A single tryptophan sits in the site considered here, on a strand, among aromatic and positively charged neighbors. The target is a PqqD family peptide modification chaperone from Pseudomonadota, and the binder is an 81-residue minibinder. Every structure and binding outcome below comes from computation, not measurement.

Target sequence: MAASLFSASWYRVAPLRLRLRSHAEIHRQRFRGEVWYVLQDHQTGRFHRLSPSANLMMSLMDGRRTIAAIWDLVGQKSGDDPPTQDEVISLLSQLHSSDLLQGEMPPTSMNWASAPLPPCAEIF

Starting binder: QRRFLRERFRRFFEKYRPYFREFYRNARSIRSLEEVFEFFLDFFPEMSEEDSGGLFIEFSEELQEIFRIFLFLFREFLRRQ

Predicted structure:
Amino acid sequence: MAASLFSASWYRVAPLRLRLRSHAEIHRQRFRGEVWYVLQDHQTGRFHRLSPSANLMMSLMDGRRTIAAIWDLVGQKSGDDPPTQDEVISLLSQLHSSDLLQGEMPPTSMNWASAPLPPCAEIF
Amino acid sequence: QRRFLRERFRRFFEKYRPYFREFYRNARSIRSLEEVFEFFLDFFPEMSEEDSGGLFIEFSEELQEIFRIFLFLFREFLRRQ
């Protein structure tokens, strides 16, 4: 069950300098004594829940810092439960597939191929 | 296909009609998106489950539809003021 902190695929994202697209808006909420982060995608109208670690990582993504540098900073601040490199790759993949990232493209060997989910307009 | 989608929406709306009615009754006092989220989370506690362990958690399609309807009602209420 022990997830490895390190990933053999890390080299594909580690040097990237990324930013969130401007249509992504993060809201901080307090609910039942816990802090929630909700990402609202104004382009699709969809919502996503972010962990505190994801929120911190995304707040550090300024197009100048590499993902490796951000991960190091988040790990230093996360105490006993830093995000693993595989978790970071998964986060970036999900953000990319939802059209929420801009900046340097990943190496071609990484699969970013998924379209954003369709809107629910067909229900009406 | 259109009849199926209309019936699915009708069942969805009827299932949550008391919640939409309650939201509408309180809409005058709701002044921000944060308050809409607080209202929504109070009525749908299954969203408070944290055990997934993931950094980025997608809400179910049902919850996405509920969020969208609440935001639509909130914006329509503000427009009438």

Mutations are always in the binder, and each mutant is compared with the parent, the best design so far. The first parent has no reliably modelled pose.

## Position 33

What does Leu33Tyr, in helix 2, do?

Prediction: It ranks about the same, and the parent stays. Neither design docks convincingly, so the larger ring has no dependable contacts to judge.

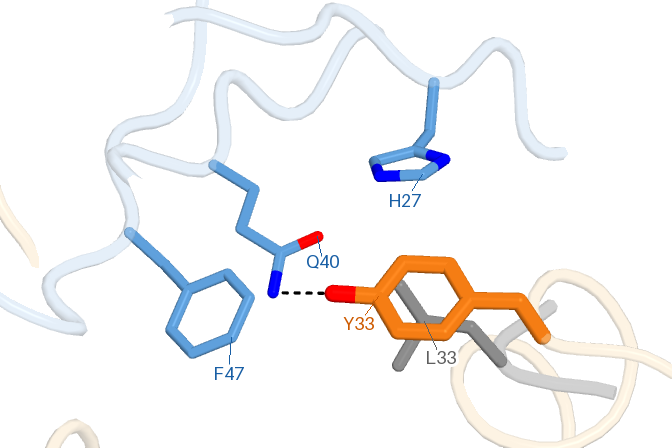
Leu33Tyr near target His27, Gln40 and Phe47, with the old side chain gray, the new one orange and target residues blue. Here and below, any dashes link polar atoms that lie close in one sampled model; only those that persist from model to model count as bonds in the text.

## Positions 37, 47, 50 and 67

How does Phe37Leu + Met47Ile + Glu50Gly + Phe67Tyr fare, spanning helix 2, the following loop and helix 3?

Prediction: The mutant ranks worse and is dropped. With both poses uncertain, contacts cannot explain why.

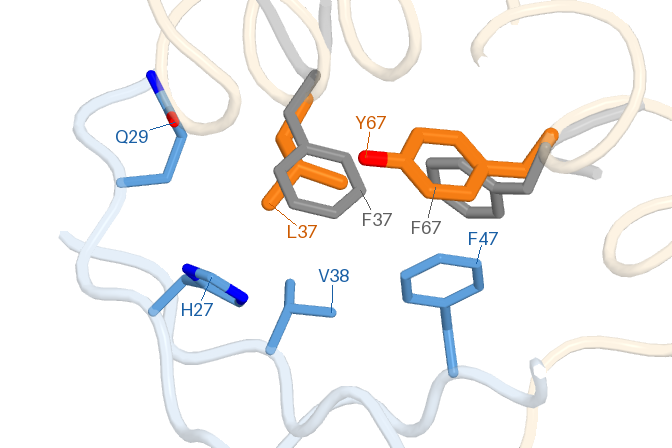
Phe37Leu and Phe67Tyr with target His27, Gln29, Val38 and Phe47.

## Position 58

What if the loop takes Glu58Trp?

Prediction: The effect is negative, so the glutamate stays. Trading a charge for a bulky ring leaves the binder's placement unresolved.

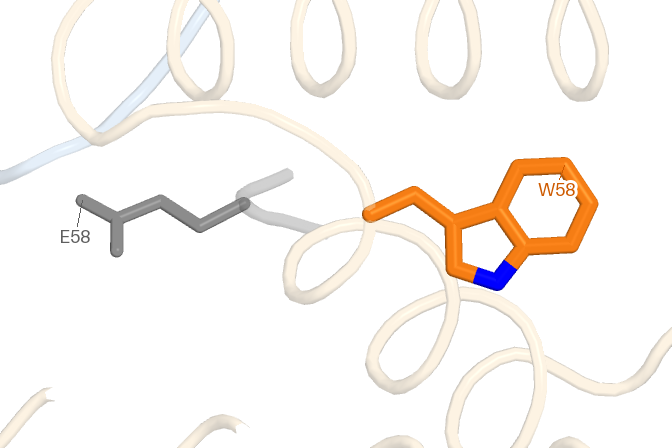
Glu58Trp, with the old binder laid onto the new pose and no target residue close enough to draw.

## Position 61

And Glu61Met, in helix 3?

Prediction: This is computed to be unfavorable and is discarded. A negative charge is gone, but no trustworthy pose shows whether that is the cause.

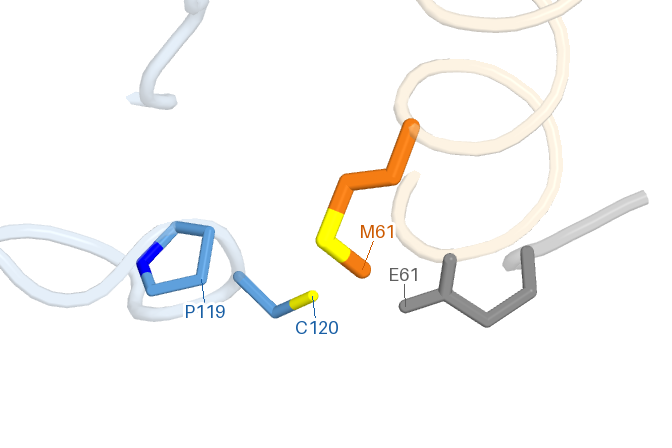
Glu61Met near target Pro119 and Cys120, with the old binder laid onto the new pose.

## Position 68

How does helix 3 respond to Arg68Pro?

Prediction: It ranks worse, and the parent stands. Proline lacks the backbone NH that a helix uses, a plausible cost, though there is no settled interface to inspect.

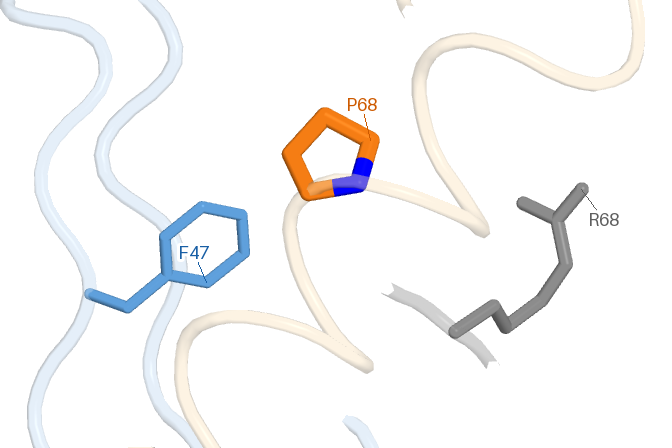
Arg68Pro near target Phe47, with the old binder laid onto the new pose.

## Position 59

What about Phe59Pro, in the loop before helix 3?

Prediction: The effect is positive, and this becomes the parent. A credible pose appears, with Pro59 resting against target Phe47. Proline restricts the backbone and may hold the loop in a shape that suits the target's strands.

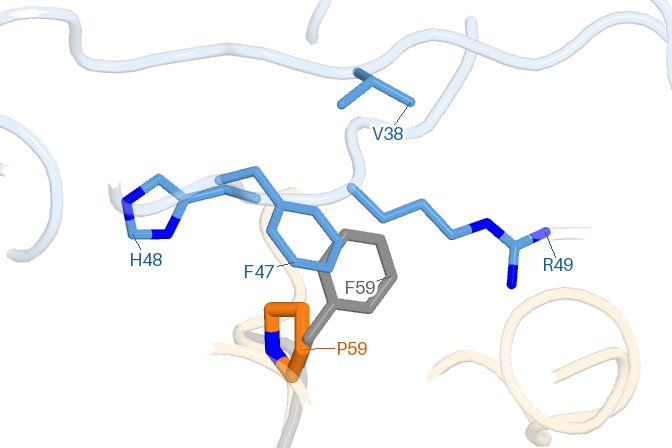
Phe59Pro with target Val38, Phe47, His48 and Arg49.

## Positions 33, 45, 56 and 63

What follows from Leu33Thr + Pro45Gly + Phe56Val + Leu63Tyr, across helices 2 and 3 and their connecting loop?

Prediction: The mutant ranks far worse and is dropped. No reliable pose survives. In the parent, Leu33 lies against target His27 and Gln40, while Phe56 fills a pocket formed by target His48, Leu50, Leu91, Gln94 and Leu95. Shrinking these side chains may cost packing, but the mutations cannot be separated.

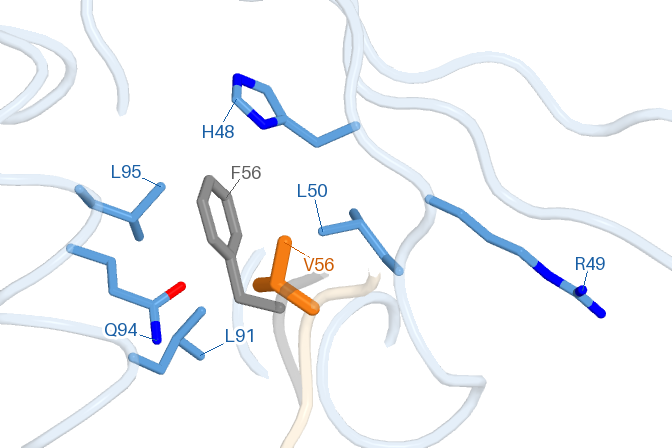
Phe56Val with target His48, Leu50, Leu91, Gln94 and Leu95.

## Position 56

What does the loop mutation Phe56Leu do alone?

Prediction: The effect is neutral, and the parent stays. Leucine touches the same pocket residues. The backbone hydrogen bond to target Gln94 disappears, while binder Leu55 reaches target Val88. Apparently this leucine-lined pocket does not require an aromatic ring.

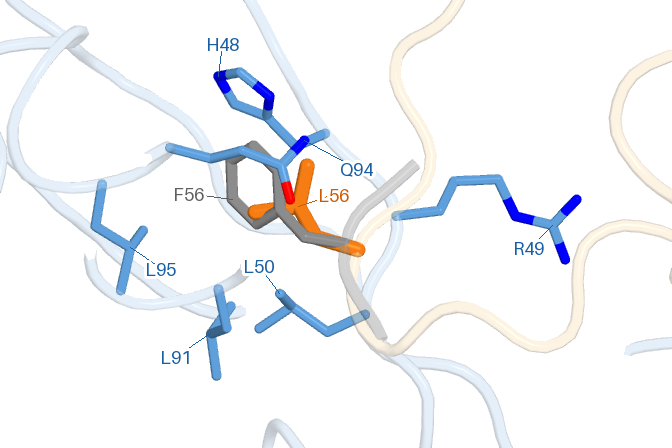
Phe56Leu with target His48, Leu50, Leu91, Gln94 and Leu95.

## Positions 42 and 57 to 59

How does Asp42Glu + Ile57Phe + Glu58Gly + Pro59Thr, mostly in the loop, compare?

Prediction: It is computed to be strongly unfavorable and is set aside. The pose becomes uncertain. The parent's Ile57 pairs backbone to backbone with target Arg49, Glu58 forms a salt bridge with target Arg46, and Pro59 meets target Phe47. Adding glycine while removing proline may loosen this whole stretch.

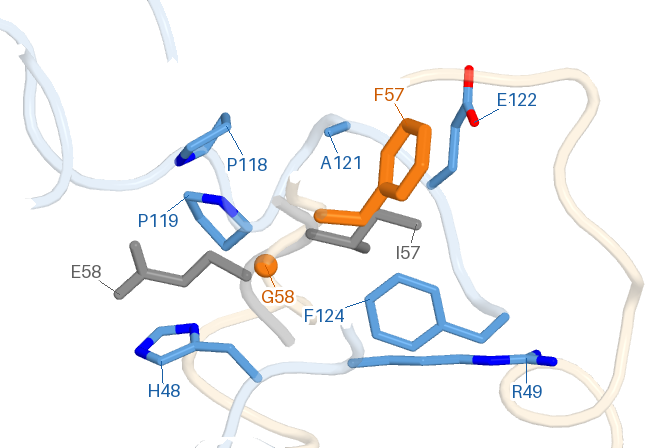
Ile57Phe and Glu58Gly with target His48, Arg49, Pro118, Pro119 and Phe124.

## Positions 48 and 56

What happens with Ser48Met + Phe56Leu, in helix 2 and the loop?

Prediction: The ranking barely moves, so neither is kept. Methionine lies on target Phe31 and Trp36, as serine does, and its length finds no new partner. Leu56 again occupies the pocket without the hydrogen bond to target Gln94.

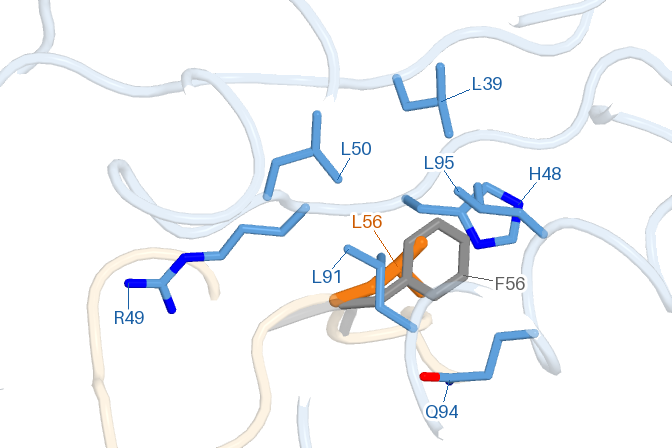
Phe56Leu with target Leu39, His48, Leu50, Leu91, Gln94 and Leu95.

## Positions 57 to 59 and 61

What of Ile57Trp + Glu58His + Pro59Gln + Glu61Trp, where the loop enters helix 3?

Prediction: The effect is strongly negative, and the parent is retained. Docking is no longer dependable. Both glutamates that pair with target Arg46 are removed, along with Pro59. Lost charge pairing, added bulk or a looser loop could each contribute.

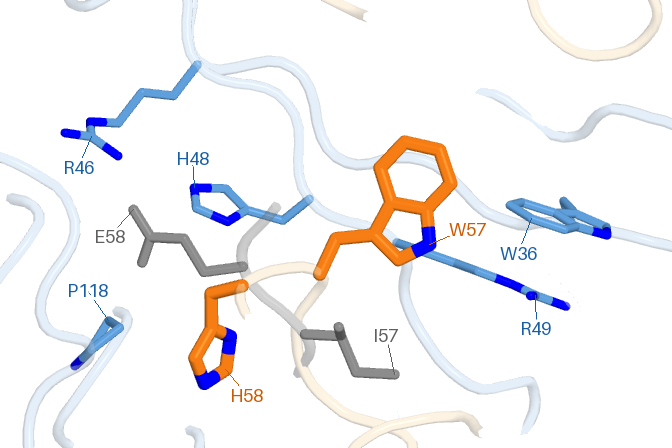
Ile57Trp and Glu58His with target Trp36, Arg46, His48, Arg49 and Pro118.

## Positions 37, 40, 56 and 68

Where does Phe37Met + Phe40Met + Phe56Tyr + Arg68Gln rank, with changes in helix 2, the loop and helix 3?

Prediction: It ranks far worse and goes no further. Again the pose dissolves. The parent's Phe37 and Phe40 both press on target Phe47, and Arg68 hydrogen-bonds to the backbone of target Thr44. Flexible methionines may replace the rings poorly, and tyrosine's hydroxyl may not suit the greasy pocket, but neither idea is tested alone.

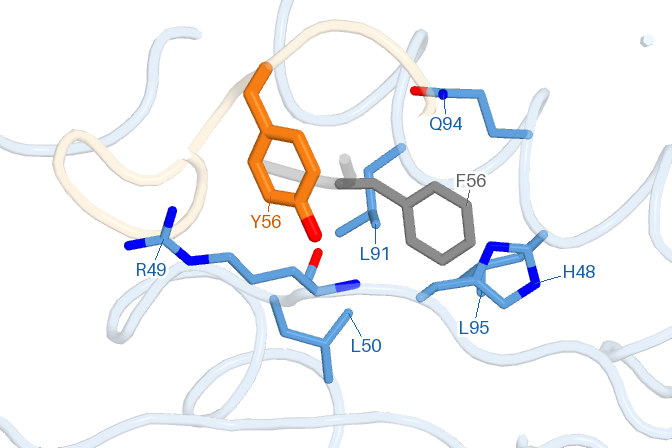
Phe56Tyr, laid onto the earlier design's pose, with target His48, Leu50, Leu91, Gln94 and Leu95.

## Positions 38, 51, 56 and 58

What comes of Glu38Ser in helix 2, in the combination Glu38Ser + Asp51Glu + Phe56Leu + Glu58Thr?

Prediction: The combination is computed to be favorable and becomes the parent. Thr58 gives up glutamate's salt bridge with target Arg46 but hydrogen-bonds to target His48. Ser38 grazes target Gln29 and now Phe31, Glu51 has no stable partner, and binder Arg68 loses its bond to target Thr44. Since Phe56Leu alone is neutral, the gain probably involves the other mutations.

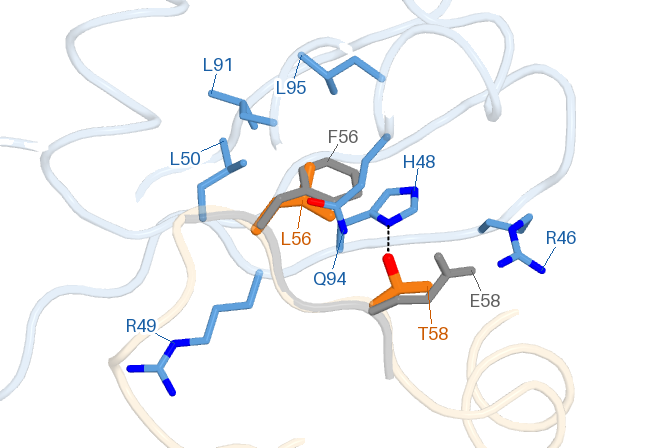
Phe56Leu and Glu58Thr with target Arg46, His48, Leu50, Leu91 and Leu95.

## Position 57

What does Ile57Tyr do in the loop?

Prediction: The ranking is essentially unchanged, and isoleucine stays. Both residues lie against target Arg49 and pair with its backbone. That bond uses main-chain atoms, which may explain the tolerance.

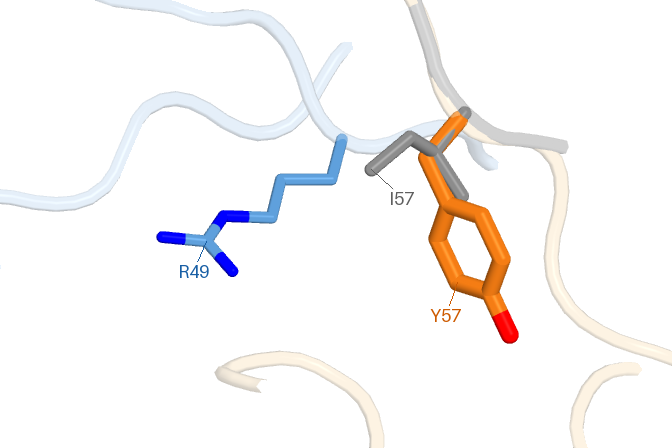
Ile57Tyr with target Arg49.

## Position 45

How does Pro45Ile, in helix 2, fare?

Prediction: It ranks better and is carried forward. Proline only brushes target Arg32, whereas isoleucine nestles against target Gln29, Phe31 and Trp36. The pose shifts: binder Ser38 gains hydrogen bonds to target Gln29, binder Phe37 trades target Gln29 and Val38 for Gln40, and binder Leu33 leaves target His27. Covering the aromatic patch probably helps, as may a more regular helix.

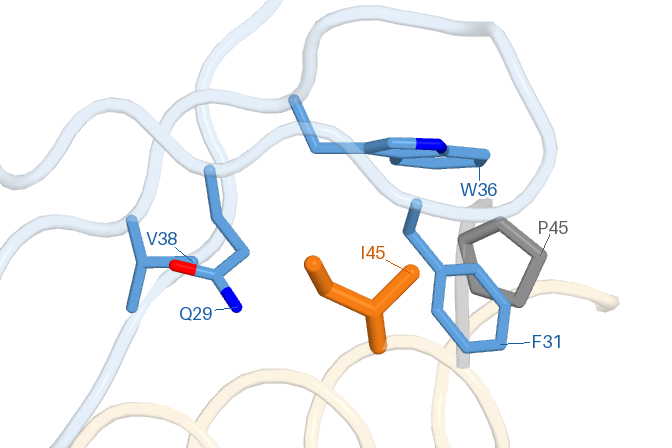
Pro45Ile with target Gln29, Phe31, Trp36 and Val38, the old binder laid onto the new pose.

## Positions 48 and 57

What about Ser48Thr + Ile57Tyr, on either side of the helix-to-loop junction?

Prediction: The effect is positive, giving a new parent. Both positions keep their backbone bonds to target Arg49, although threonine loses serine's side-chain bond to it. Binder Leu55 gains target Ala54. Tyr57 alone is neutral in the earlier pose, which hints at a role for Thr48, but the contacts offer no clear explanation.

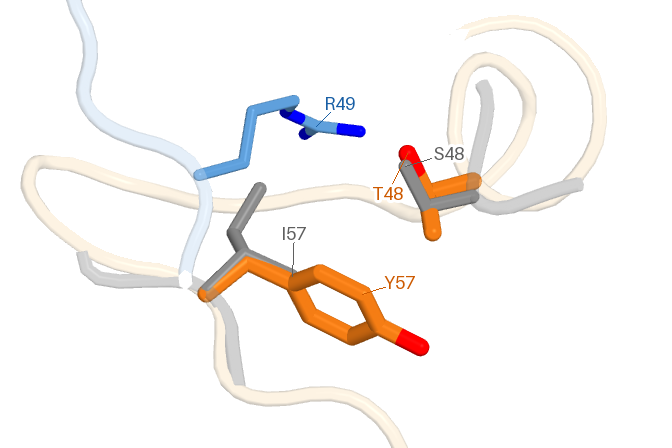
Ile57Tyr and Ser48Thr with target Arg49.

## Positions 29, 30, 46 and 49

How does Ser29Glu + Ile30Ala + Glu46Asp + Glu49Ala compare, reaching from helix 1 to helix 2?

Prediction: It is computed to be favorable, and all are kept. Binder positions 29 and 30 make no lasting target contact. Asp46 preserves the packing on target Phe31 and the salt bridge with target Arg32, while Ala49 gives up its bridge to that arginine but stays on target Trp36. Binder Ile45, Thr48 and Arg68 gain contacts with target Val38, Arg49 and Gly45, respectively. A closer fit may outweigh the lost bridge, though no single mutation can be credited.

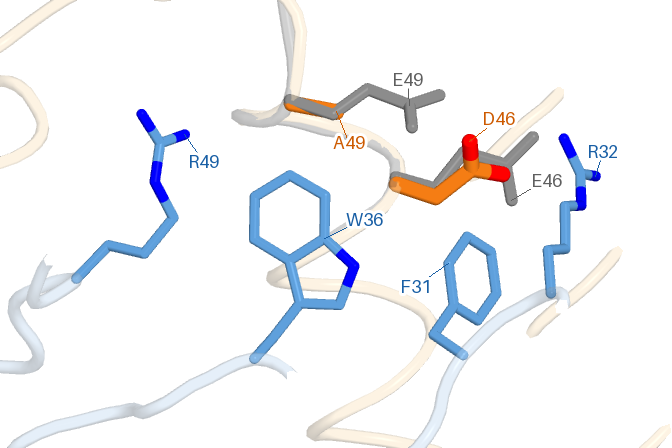
Glu49Ala and Glu46Asp with target Phe31, Arg32, Trp36 and Arg49.

## Position 44

What does Phe44His do in helix 2?

Prediction: The mutant ranks far worse, so phenylalanine stays. Phe44 spans target Val38, Phe47, His48 and Arg49, whereas histidine only skims Arg49. Binder Leu41 also loses target His27, and binder Ser38 loses its backbone bond to target Gln29. Although binder Phe37 and Phe40 move onto target Val38, the smaller, more polar ring seems unable to anchor the helix.

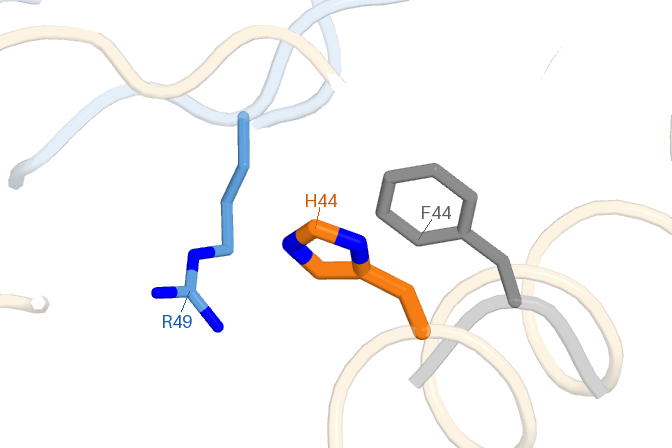
Phe44His with target Arg49, the old binder laid onto the new pose.

## Positions 38, 41, 45 and 51

What results from Ser38Val + Leu41Phe + Ile45Ser + Glu51Arg, in helix 2 and the loop?

Prediction: The effect is strongly negative, and the parent stands. Ser45 and Arg51 make no steady contact, losing the aromatic patch and a backbone bond to target Arg49, respectively. Val38 gives up serine's hydrogen bonds to target Gln29 and sits on target Phe31 and Trp36, while Phe41 moves toward target Phe47 and Arg49. The helix appears to slip out of register, for reasons these combined mutations do not isolate.

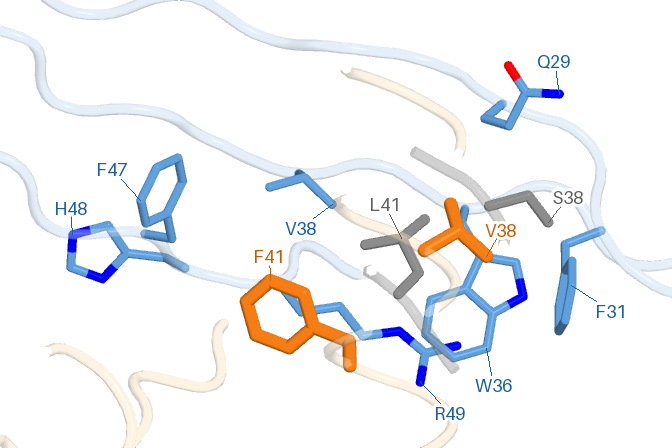
Leu41Phe and Ser38Val with target Gln29, Phe31, Trp36, Val38, Phe47 and Arg49, the old binder laid onto the new pose.

## What this target wants

The best design is the parent produced by Ser29Glu + Ile30Ala + Glu46Asp + Glu49Ala. It also carries Glu38Ser + Pro45Ile + Ser48Thr + Asp51Glu + Phe56Leu + Ile57Tyr + Glu58Thr + Phe59Pro. It ranks far better than the start, with a confidently modelled interface.

Final binder: QRRFLRERFRRFFEKYRPYFREFYRNAREARSLEEVFSFFLDFFIDMTAEESGGLLYTPSEELQEIFRIFLFLFREFLRRQ

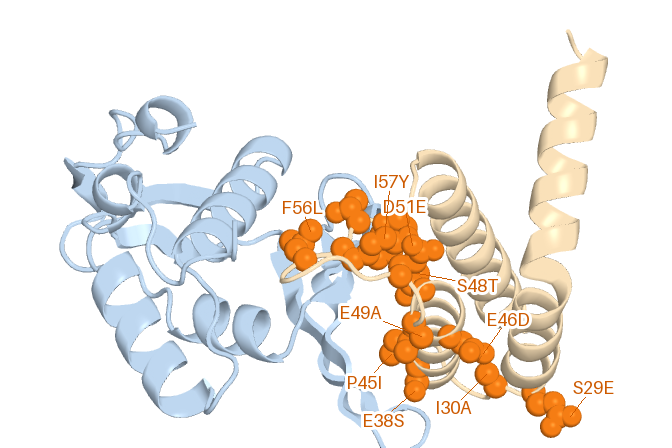
The final complex, with the target pale blue, the binder pale orange and side chains that differ from the start as orange spheres.

The predictions favor a hydrophobic face on helix 2 laid across the target's strands. Single mutations support phenylalanine at binder position 44, on target Val38 and Phe47, and isoleucine at 45, on target Phe31 and Trp36. Binder Phe37, Phe40 and Leu41 extend that face. Around it, small polar side chains at 38 and 42 bond to target Gln29, Thr48 bonds to target Arg49, and acids at 46 and 61 meet target Arg32 and Arg46.

In the loop, the predictions favor proline at 59, leucine or phenylalanine in the pocket at 56, and backbone pairing with target Arg49 through isoleucine or tyrosine at 57. Binder Leu55 covers target Ala54 and Leu91, and Thr58 bonds to target His48.

They disfavor histidine at 44 and proline at 45, as well as Glu58Trp, Glu61Met and Arg68Pro, which are tested only before a pose emerges. Combinations that remove Pro59, strip the rings from 37 and 40, or make 45 small and polar also rank poorly, although the blame there cannot be assigned to one residue.